Nanobody recognition of a Pseudonocardia STAS domain

The target was a STAS domain-containing protein from Pseudonocardia: MTLAHNAFLAIESPAPAVHLVRVTGDLDTATANRVLRLVDARCRLVAAGSCVTRHVLVDLSGVTSVAPGSVTVLDRAREVAQAHGLTVDLVGTSKHTVALSGRDRHLLLRFRTFPAVGVALDSL

The starting nanobody, numbered sequentially along its chain, was: EVQLVESGGGLVQAGGSLRLSCVASGIISSRKSMAWYRQPPGNERDWVATITRRGTFYADSVKGRFTVSRDNAKNTLYLQMNSLEPEDTATYYCWDVNKNIWGQGTLVTVSS

A model of the two together, with the target as the first chain:
Amino acid sequence: MTLAHNAFLAIESPAPAVHLVRVTGDLDTATANRVLRLVDARCRLVAAGSCVTRHVLVDLSGVTSVAPGSVTVLDRAREVAQAHGLTVDLVGTSKHTVALSGRDRHLLLRFRTFPAVGVALDSL
Amino acid sequence: EVQLVESGGGLVQAGGSLRLSCVASGIISSRKSMAWYRQPPGNERDWVATITRRGTFYADSVKGRFTVSRDNAKNTLYLQMNSLEPEDTATYYCWDVNKNIWGQGTLVTVSS
């Protein structure tokens, strides 16, 4: 049996205003689109009055590689969230910065980034 | 409008100490998170330290040598840097996390 491409999303709500998406494995465009769909769904819940989320925190600390195009999709998720009054904030990007293109590094500047989930939760 | 102004940078020999200050035009409270980052020449900004309502956090490379603190009466964030090494050479920035506002930076140069 051929091993499947391994990227896992774990979803948590560690605080009423914070929706946490932890990504483990390779961040390719397919995985980044899964994050985008989760952000869109969260935005719909907020619009419906079903939750009070203000921040979607995407934890990339468990990511092993970042494929071309993935950061562009995350930026789209940030734009979708912003349109609904939510932020998309990132954790664990520093270890990947060296391998990113100049374009992807510039895209990351559009996000607040944190060194760890605990620091982000204390700050948000 | 909140503005952040760093000061206290300069040239120092390895093993020396410096204290950086970041003065905010708005109120700094114990409930707000403030951080120090640094940008070594030709490199990206790296996290140094964060002070939150629950405590202080440090990058492994500076733990035990640097101490972040704040004085709310003076609207000032501090970074005490001891046992400085040439690798600590960078422009140091303060960051108001909640407002997502950065200072303009202060240069620290550590010579061997």

All structures and binding outcomes described here were computed, and none was measured.

Round 1. N98F changed the binder's Asn98, in CDR3, which hydrogen-bonded to the backbone of target Ser123. The predicted effect was strongly negative, and no reliable complex emerged. Phenylalanine is bulkier and cannot make that side-chain bond, which probably mattered. The starting design remained the running best.

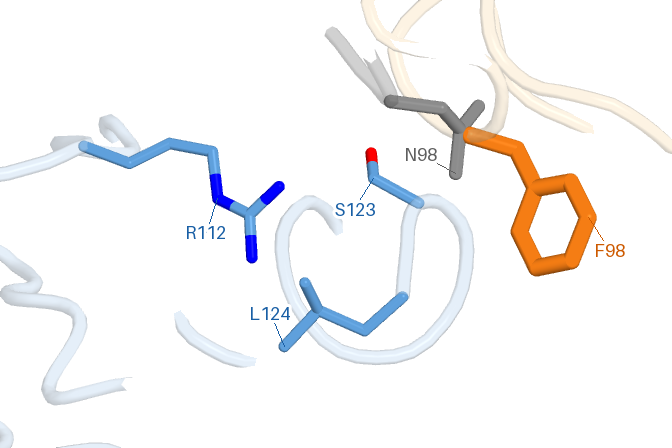
N98F near target Arg112, Ser123 and Leu124, with the old side chain gray, the new one orange and target residues blue. Throughout, dashed lines are the polar contacts of just the one model drawn; the description keeps to bonds found in a majority of the models.

Round 2. F57Y added a hydroxyl to Phe57 in CDR2, whose ring lay against Val119 in a target helix. The result was a large predicted gain. Tyr57 kept that contact and hydrogen-bonded to target Asp122, apparently serving both a nonpolar residue and its acidic neighbor one turn away. This became the running best.

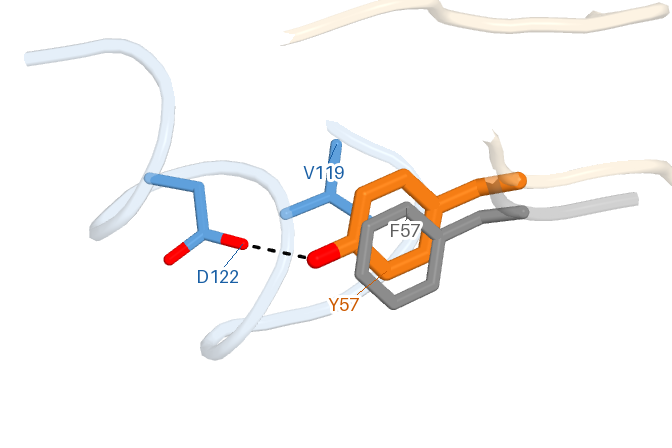
F57Y beside target Val119 and Asp122.

Round 3. Y57N replaced that tyrosine, while V97W enlarged CDR3's Val97, which touched target Phe114 and bonded through its backbone to target Arg112. The pair brought a large predicted loss and was dropped. The pose was uncertain; removing one ring or crowding in another could each have been responsible.

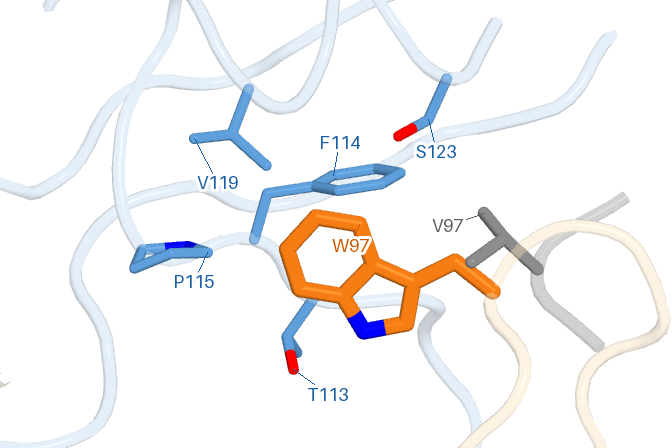
V97W among target Thr113, Phe114, Pro115, Val119 and Ser123.

Round 4. T52Y put an aromatic ring at Thr52, a CDR2 residue resting against target Asp122. This variant was predicted to bind much more weakly and was discarded. The binder could not be placed reliably, perhaps because tyrosine needed more room than the site offered.

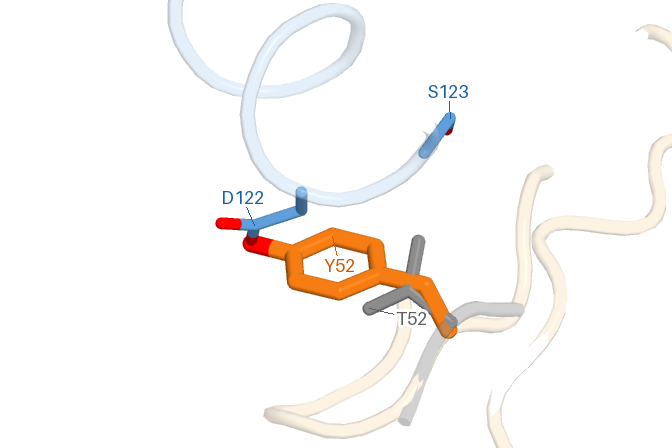
T52Y laid onto the earlier pose, near target Asp122 and Ser123.

Round 5. W95R exchanged CDR3's Trp95, which lay against Arg112 and Phe114 in a target loop, for arginine. A predicted loss followed, so tryptophan stayed. Arg95 hydrogen-bonded to the backbone of target Thr113, but the binder's framework Tyr37 lost its bond to that backbone, and Val97 lost its bond to Arg112. A flexible cation seemed a poor substitute for a broad ring beside the target's arginine and phenylalanine.

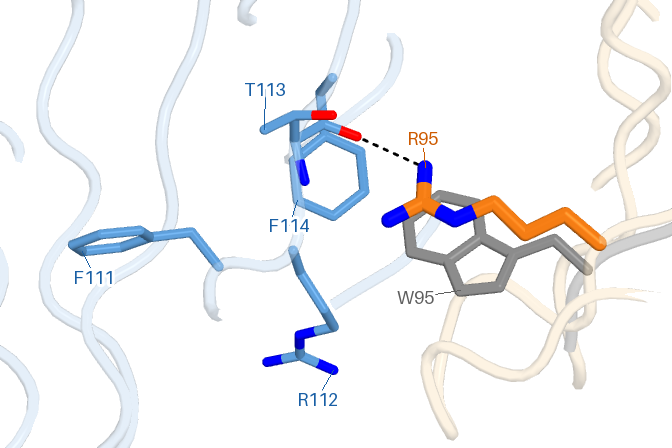
W95R beside target Phe111, Arg112, Thr113 and Phe114.

Round 6. T52S and R54S shortened two CDR2 residues touching target Asp122, of which Arg54 also formed a salt bridge with it. The predicted effect was strongly negative, and neither change was kept. No dependable pose was found. Serines may have left Asp122 too little support, though their separate effects were unknown.

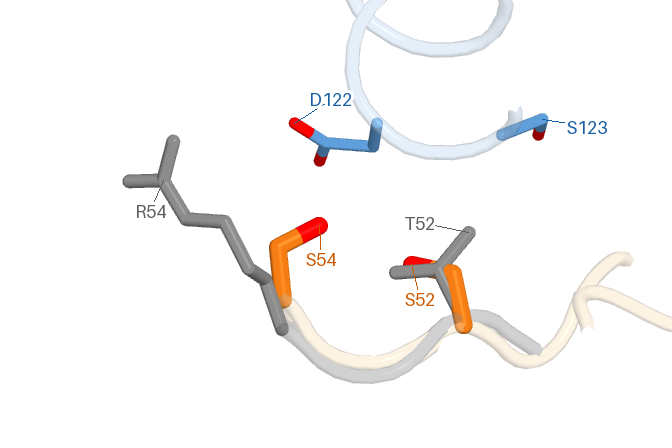
T52S and R54S laid onto the earlier pose, near target Asp122 and Ser123.

Round 7. S33T added a methyl group to CDR1's Ser33, which touched and hydrogen-bonded to target Ser123, while R54K offered Asp122 a different cation. Together they gave a large predicted loss and were set aside. Both new residues preserved the old interactions, although binder Trp95 lost contact with target Phe114. The contacts did not clearly explain so large an effect.

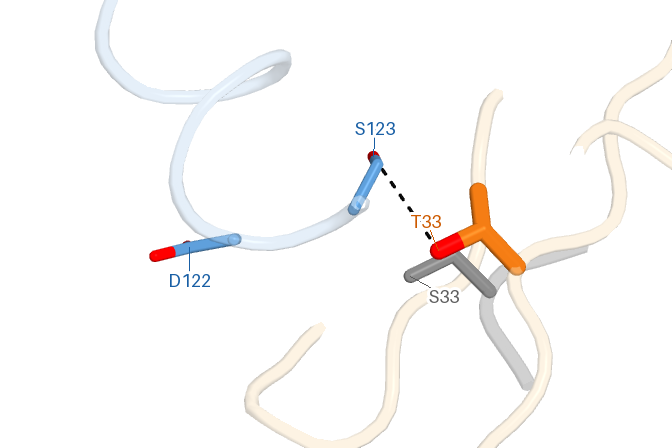
S33T beside target Asp122 and Ser123.

Round 8. R54Y removed the charge facing target Asp122, and N100E made an acid of CDR3's Asn100, which touched target Arg112. The design was predicted to bind far more weakly and was not retained. Glutamate might have been expected to pair with the arginine, but the modelled complex was too uncertain to show this or implicate either change.

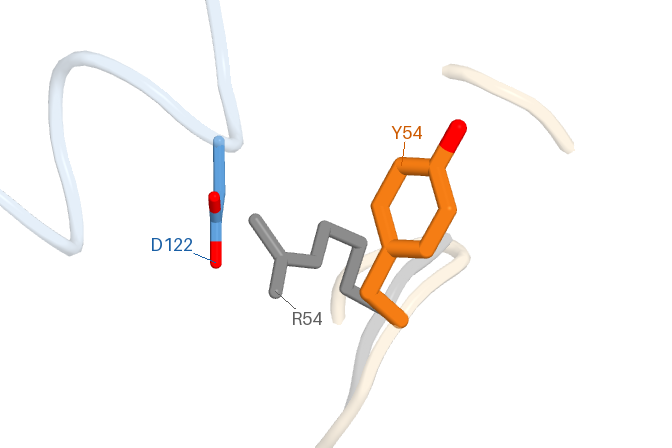
R54Y laid onto the earlier pose, near target Asp122.

Round 9. R54T shortened the salt-bridge partner of target Asp122, and V97E put a charge where valine met target Phe114. There was a large predicted loss, leaving the running best unchanged. The binder adopted a different pose, with Thr54 grazing target Glu12 and Arg22, and Glu97 against target Ser13. The pair presumably no longer suited the original surface.

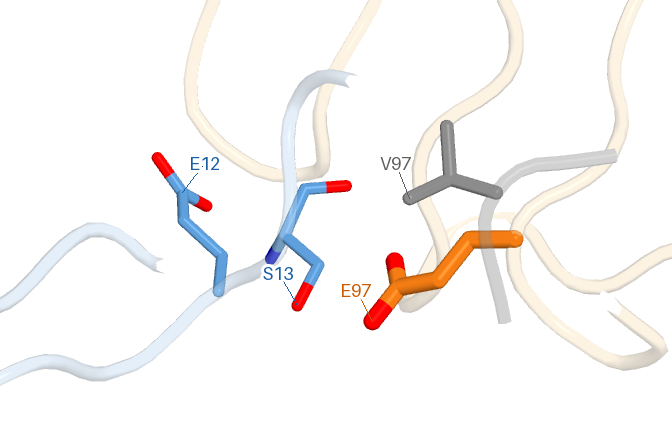
V97E near target Glu12 and Ser13, with the old binder laid onto the new pose.

Round 10. R54P alone replaced the arginine paired with target Asp122. The predicted effect was negative, so arginine stayed. Pro54 still touched Asp122, and binder Tyr57 now leaned against it too, but the salt bridge was gone. Either the missing charge or proline's constraint on the loop could have accounted for the loss.

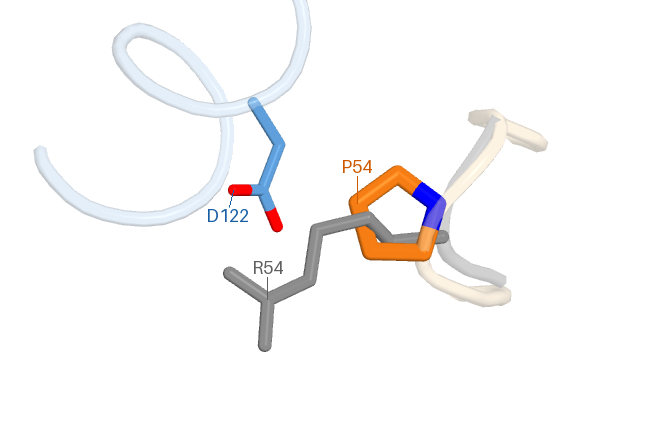
R54P beside target Asp122.

Round 11. N100L put a nonpolar residue of similar size where Asn100 met target Arg112. The predicted loss was large, and the change was rejected. Leu100 kept the contact, while binder Val97 settled against Arg112 and Asn98 hydrogen-bonded to it. However, Trp95 parted from Arg112 and Phe114, and Tyr37 lost its bond to Thr113. The rearrangement apparently cost more than it supplied.

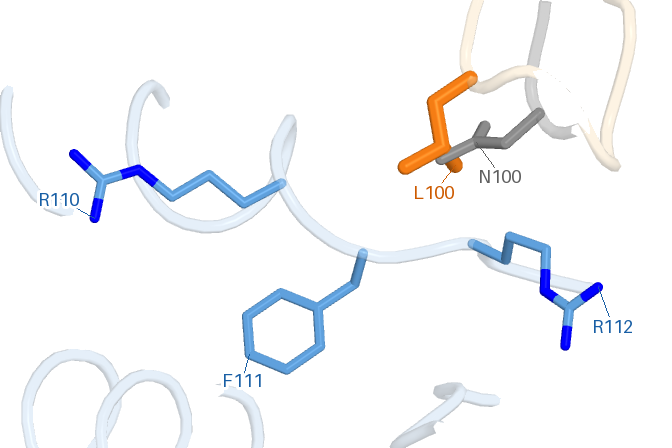
N100L beside target Arg110, Phe111 and Arg112.

Round 12. K32N changed CDR1's Lys32, which had no steady target contact, and R54K again altered the partner of target Asp122. This combination gave a predicted gain and became the running best. Asn32 made no lasting contact either, Lys54 kept the salt bridge, Tyr57 closed against Asp122, and Ser33 lost its hydrogen bond to target Ser123. Neither change could be credited alone, but lysine's acceptability here suggested that Thr33, or its pairing with lysine, had been the difficulty in round 7.

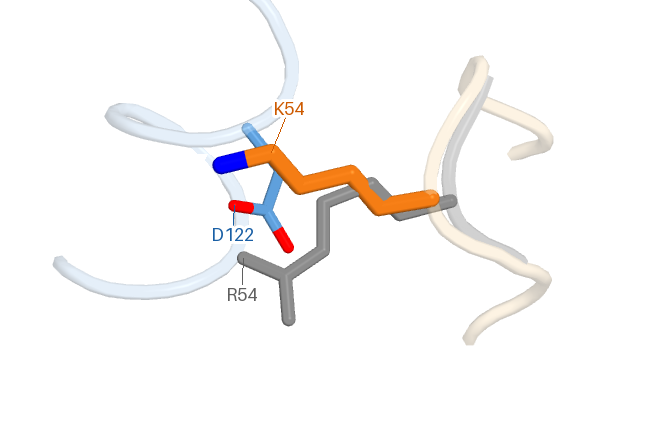
R54K beside target Asp122.

Round 13. T52Y was tried on the new running best, again replacing the threonine against target Asp122. The predicted effect was strongly negative, and threonine stayed. As in round 4, no trustworthy pose resulted, consistent with limited room at this position.

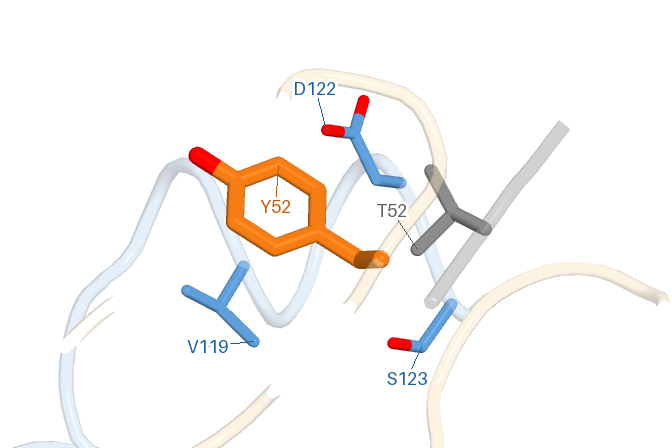
T52Y near target Val119, Asp122 and Ser123.

Round 14. Y57P replaced the tyrosine that touched target Val119 and Asp122 and hydrogen-bonded to the latter. The variant was predicted to bind more weakly and was dropped. Pro57 reached only Val119, and Lys54 lost its salt bridge. Binder framework residues Glu44 and Trp47 gained contacts with target Thr97 and Val119, respectively, but these apparently could not offset the weakened hold on Asp122.

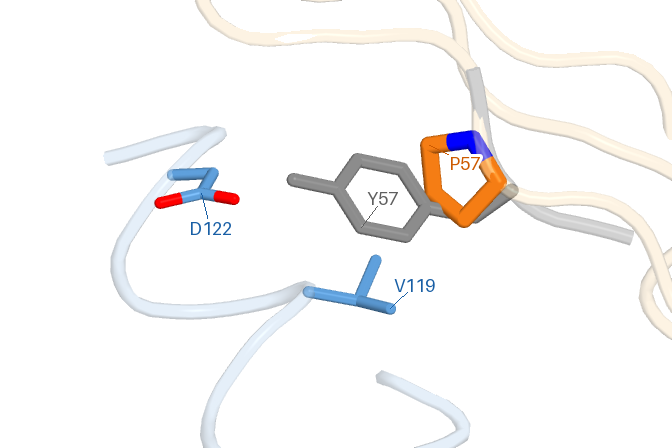
Y57P beside target Val119 and Asp122.

Round 15. S33L enlarged the residue against target Ser123, and V97M lengthened the one that touched target Phe114 and bonded through its backbone to Arg112. A large predicted loss ruled the pair out. With no reliable pose, crowding at either position was plausible but unproven.

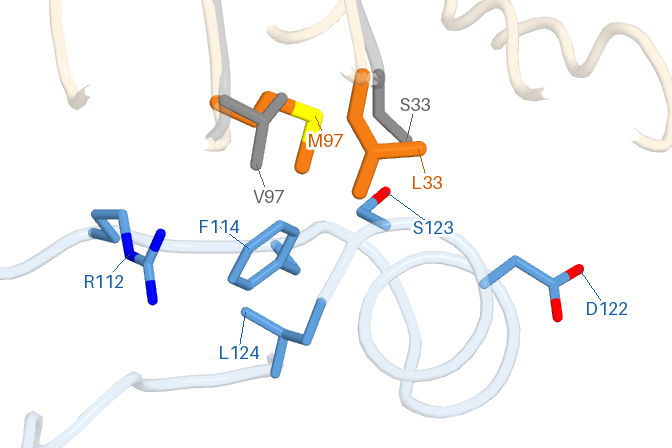
S33L and V97M laid onto the earlier pose, near target Arg112, Phe114, Asp122, Ser123 and Leu124.

Round 16. T50M lengthened CDR2's Thr50, which sat against target Val119. The predicted effect was strongly negative, so threonine was retained. Met50 still touched Val119 and Ser33 regained its bond to target Ser123, but Tyr57 no longer leaned against Asp122. The longer side chain may have disturbed the fit of CDR2 along the helix.

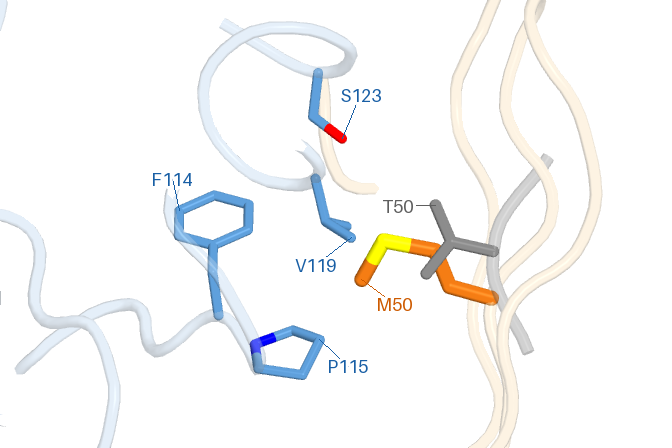
T50M among target Phe114, Pro115, Val119 and Ser123.

Round 17. S33A removed the hydroxyl from the serine against target Ser123, and T56I changed CDR2's Thr56, which lacked a steady target contact. The design was predicted to bind more tightly and became the running best. Ala33 still touched Ser123, Ile56 made no persistent contact, and Lys54 lost its salt bridge to Asp122. The contacts did not explain the gain, and neither change was tested alone.

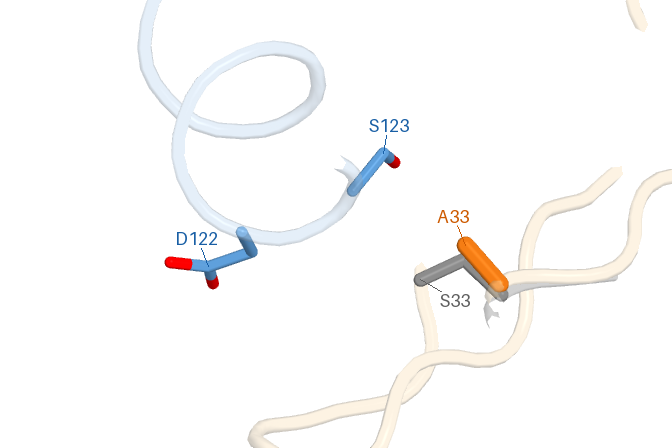
S33A beside target Asp122 and Ser123.

The overall best design carried K32N, S33A, R54K, T56I and F57Y. It had a confidently modelled interface and a large predicted gain over the start.

Its sequence was: EVQLVESGGGLVQAGGSLRLSCVASGIISSRNAMAWYRQPPGNERDWVATITRKGIYYADSVKGRFTVSRDNAKNTLYLQMNSLEPEDTATYYCWDVNKNIWGQGTLVTVSS

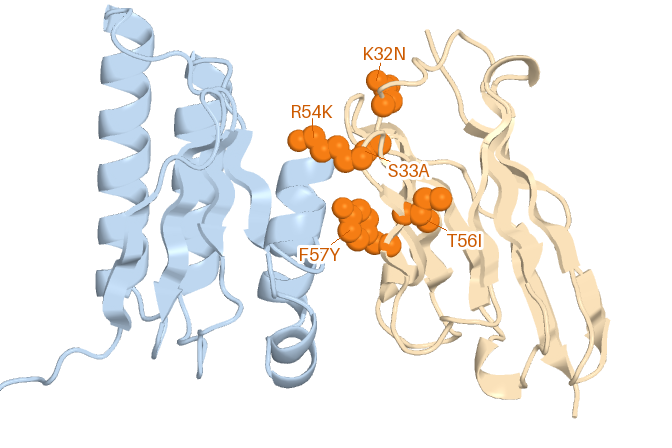
The final complex, with the target pale blue, the binder pale orange and side chains that differ from the start as orange spheres.

Against the target helix bearing Val119, Asp122 and Ser123, the predictions favored tyrosine at binder position 57, offering a ring to the valine and a hydroxyl to the aspartate. They favored compact threonines at 50 and 52, alanine or serine at 33, and Asn98 for bonding to the Ser123 backbone. Lysine or arginine suited position 54, although the best design did without the salt bridge.

Along the target loop from Arg112 to Pro115, the predictions favored keeping aromatic Trp95, small nonpolar Val97 and polar Asn100. The framework contributed Tyr37 at the Thr113 backbone, Trp47 against Pro115 and Glu44 in a salt bridge with target Arg105, though none of these was varied.

The predictions argued against bulkier residues at binder positions 50, 52 and 98, proline at 54 or 57, arginine at 95 and leucine at 100. Enlarging position 33 or 97 also looked unfavorable, but was tested only alongside other changes.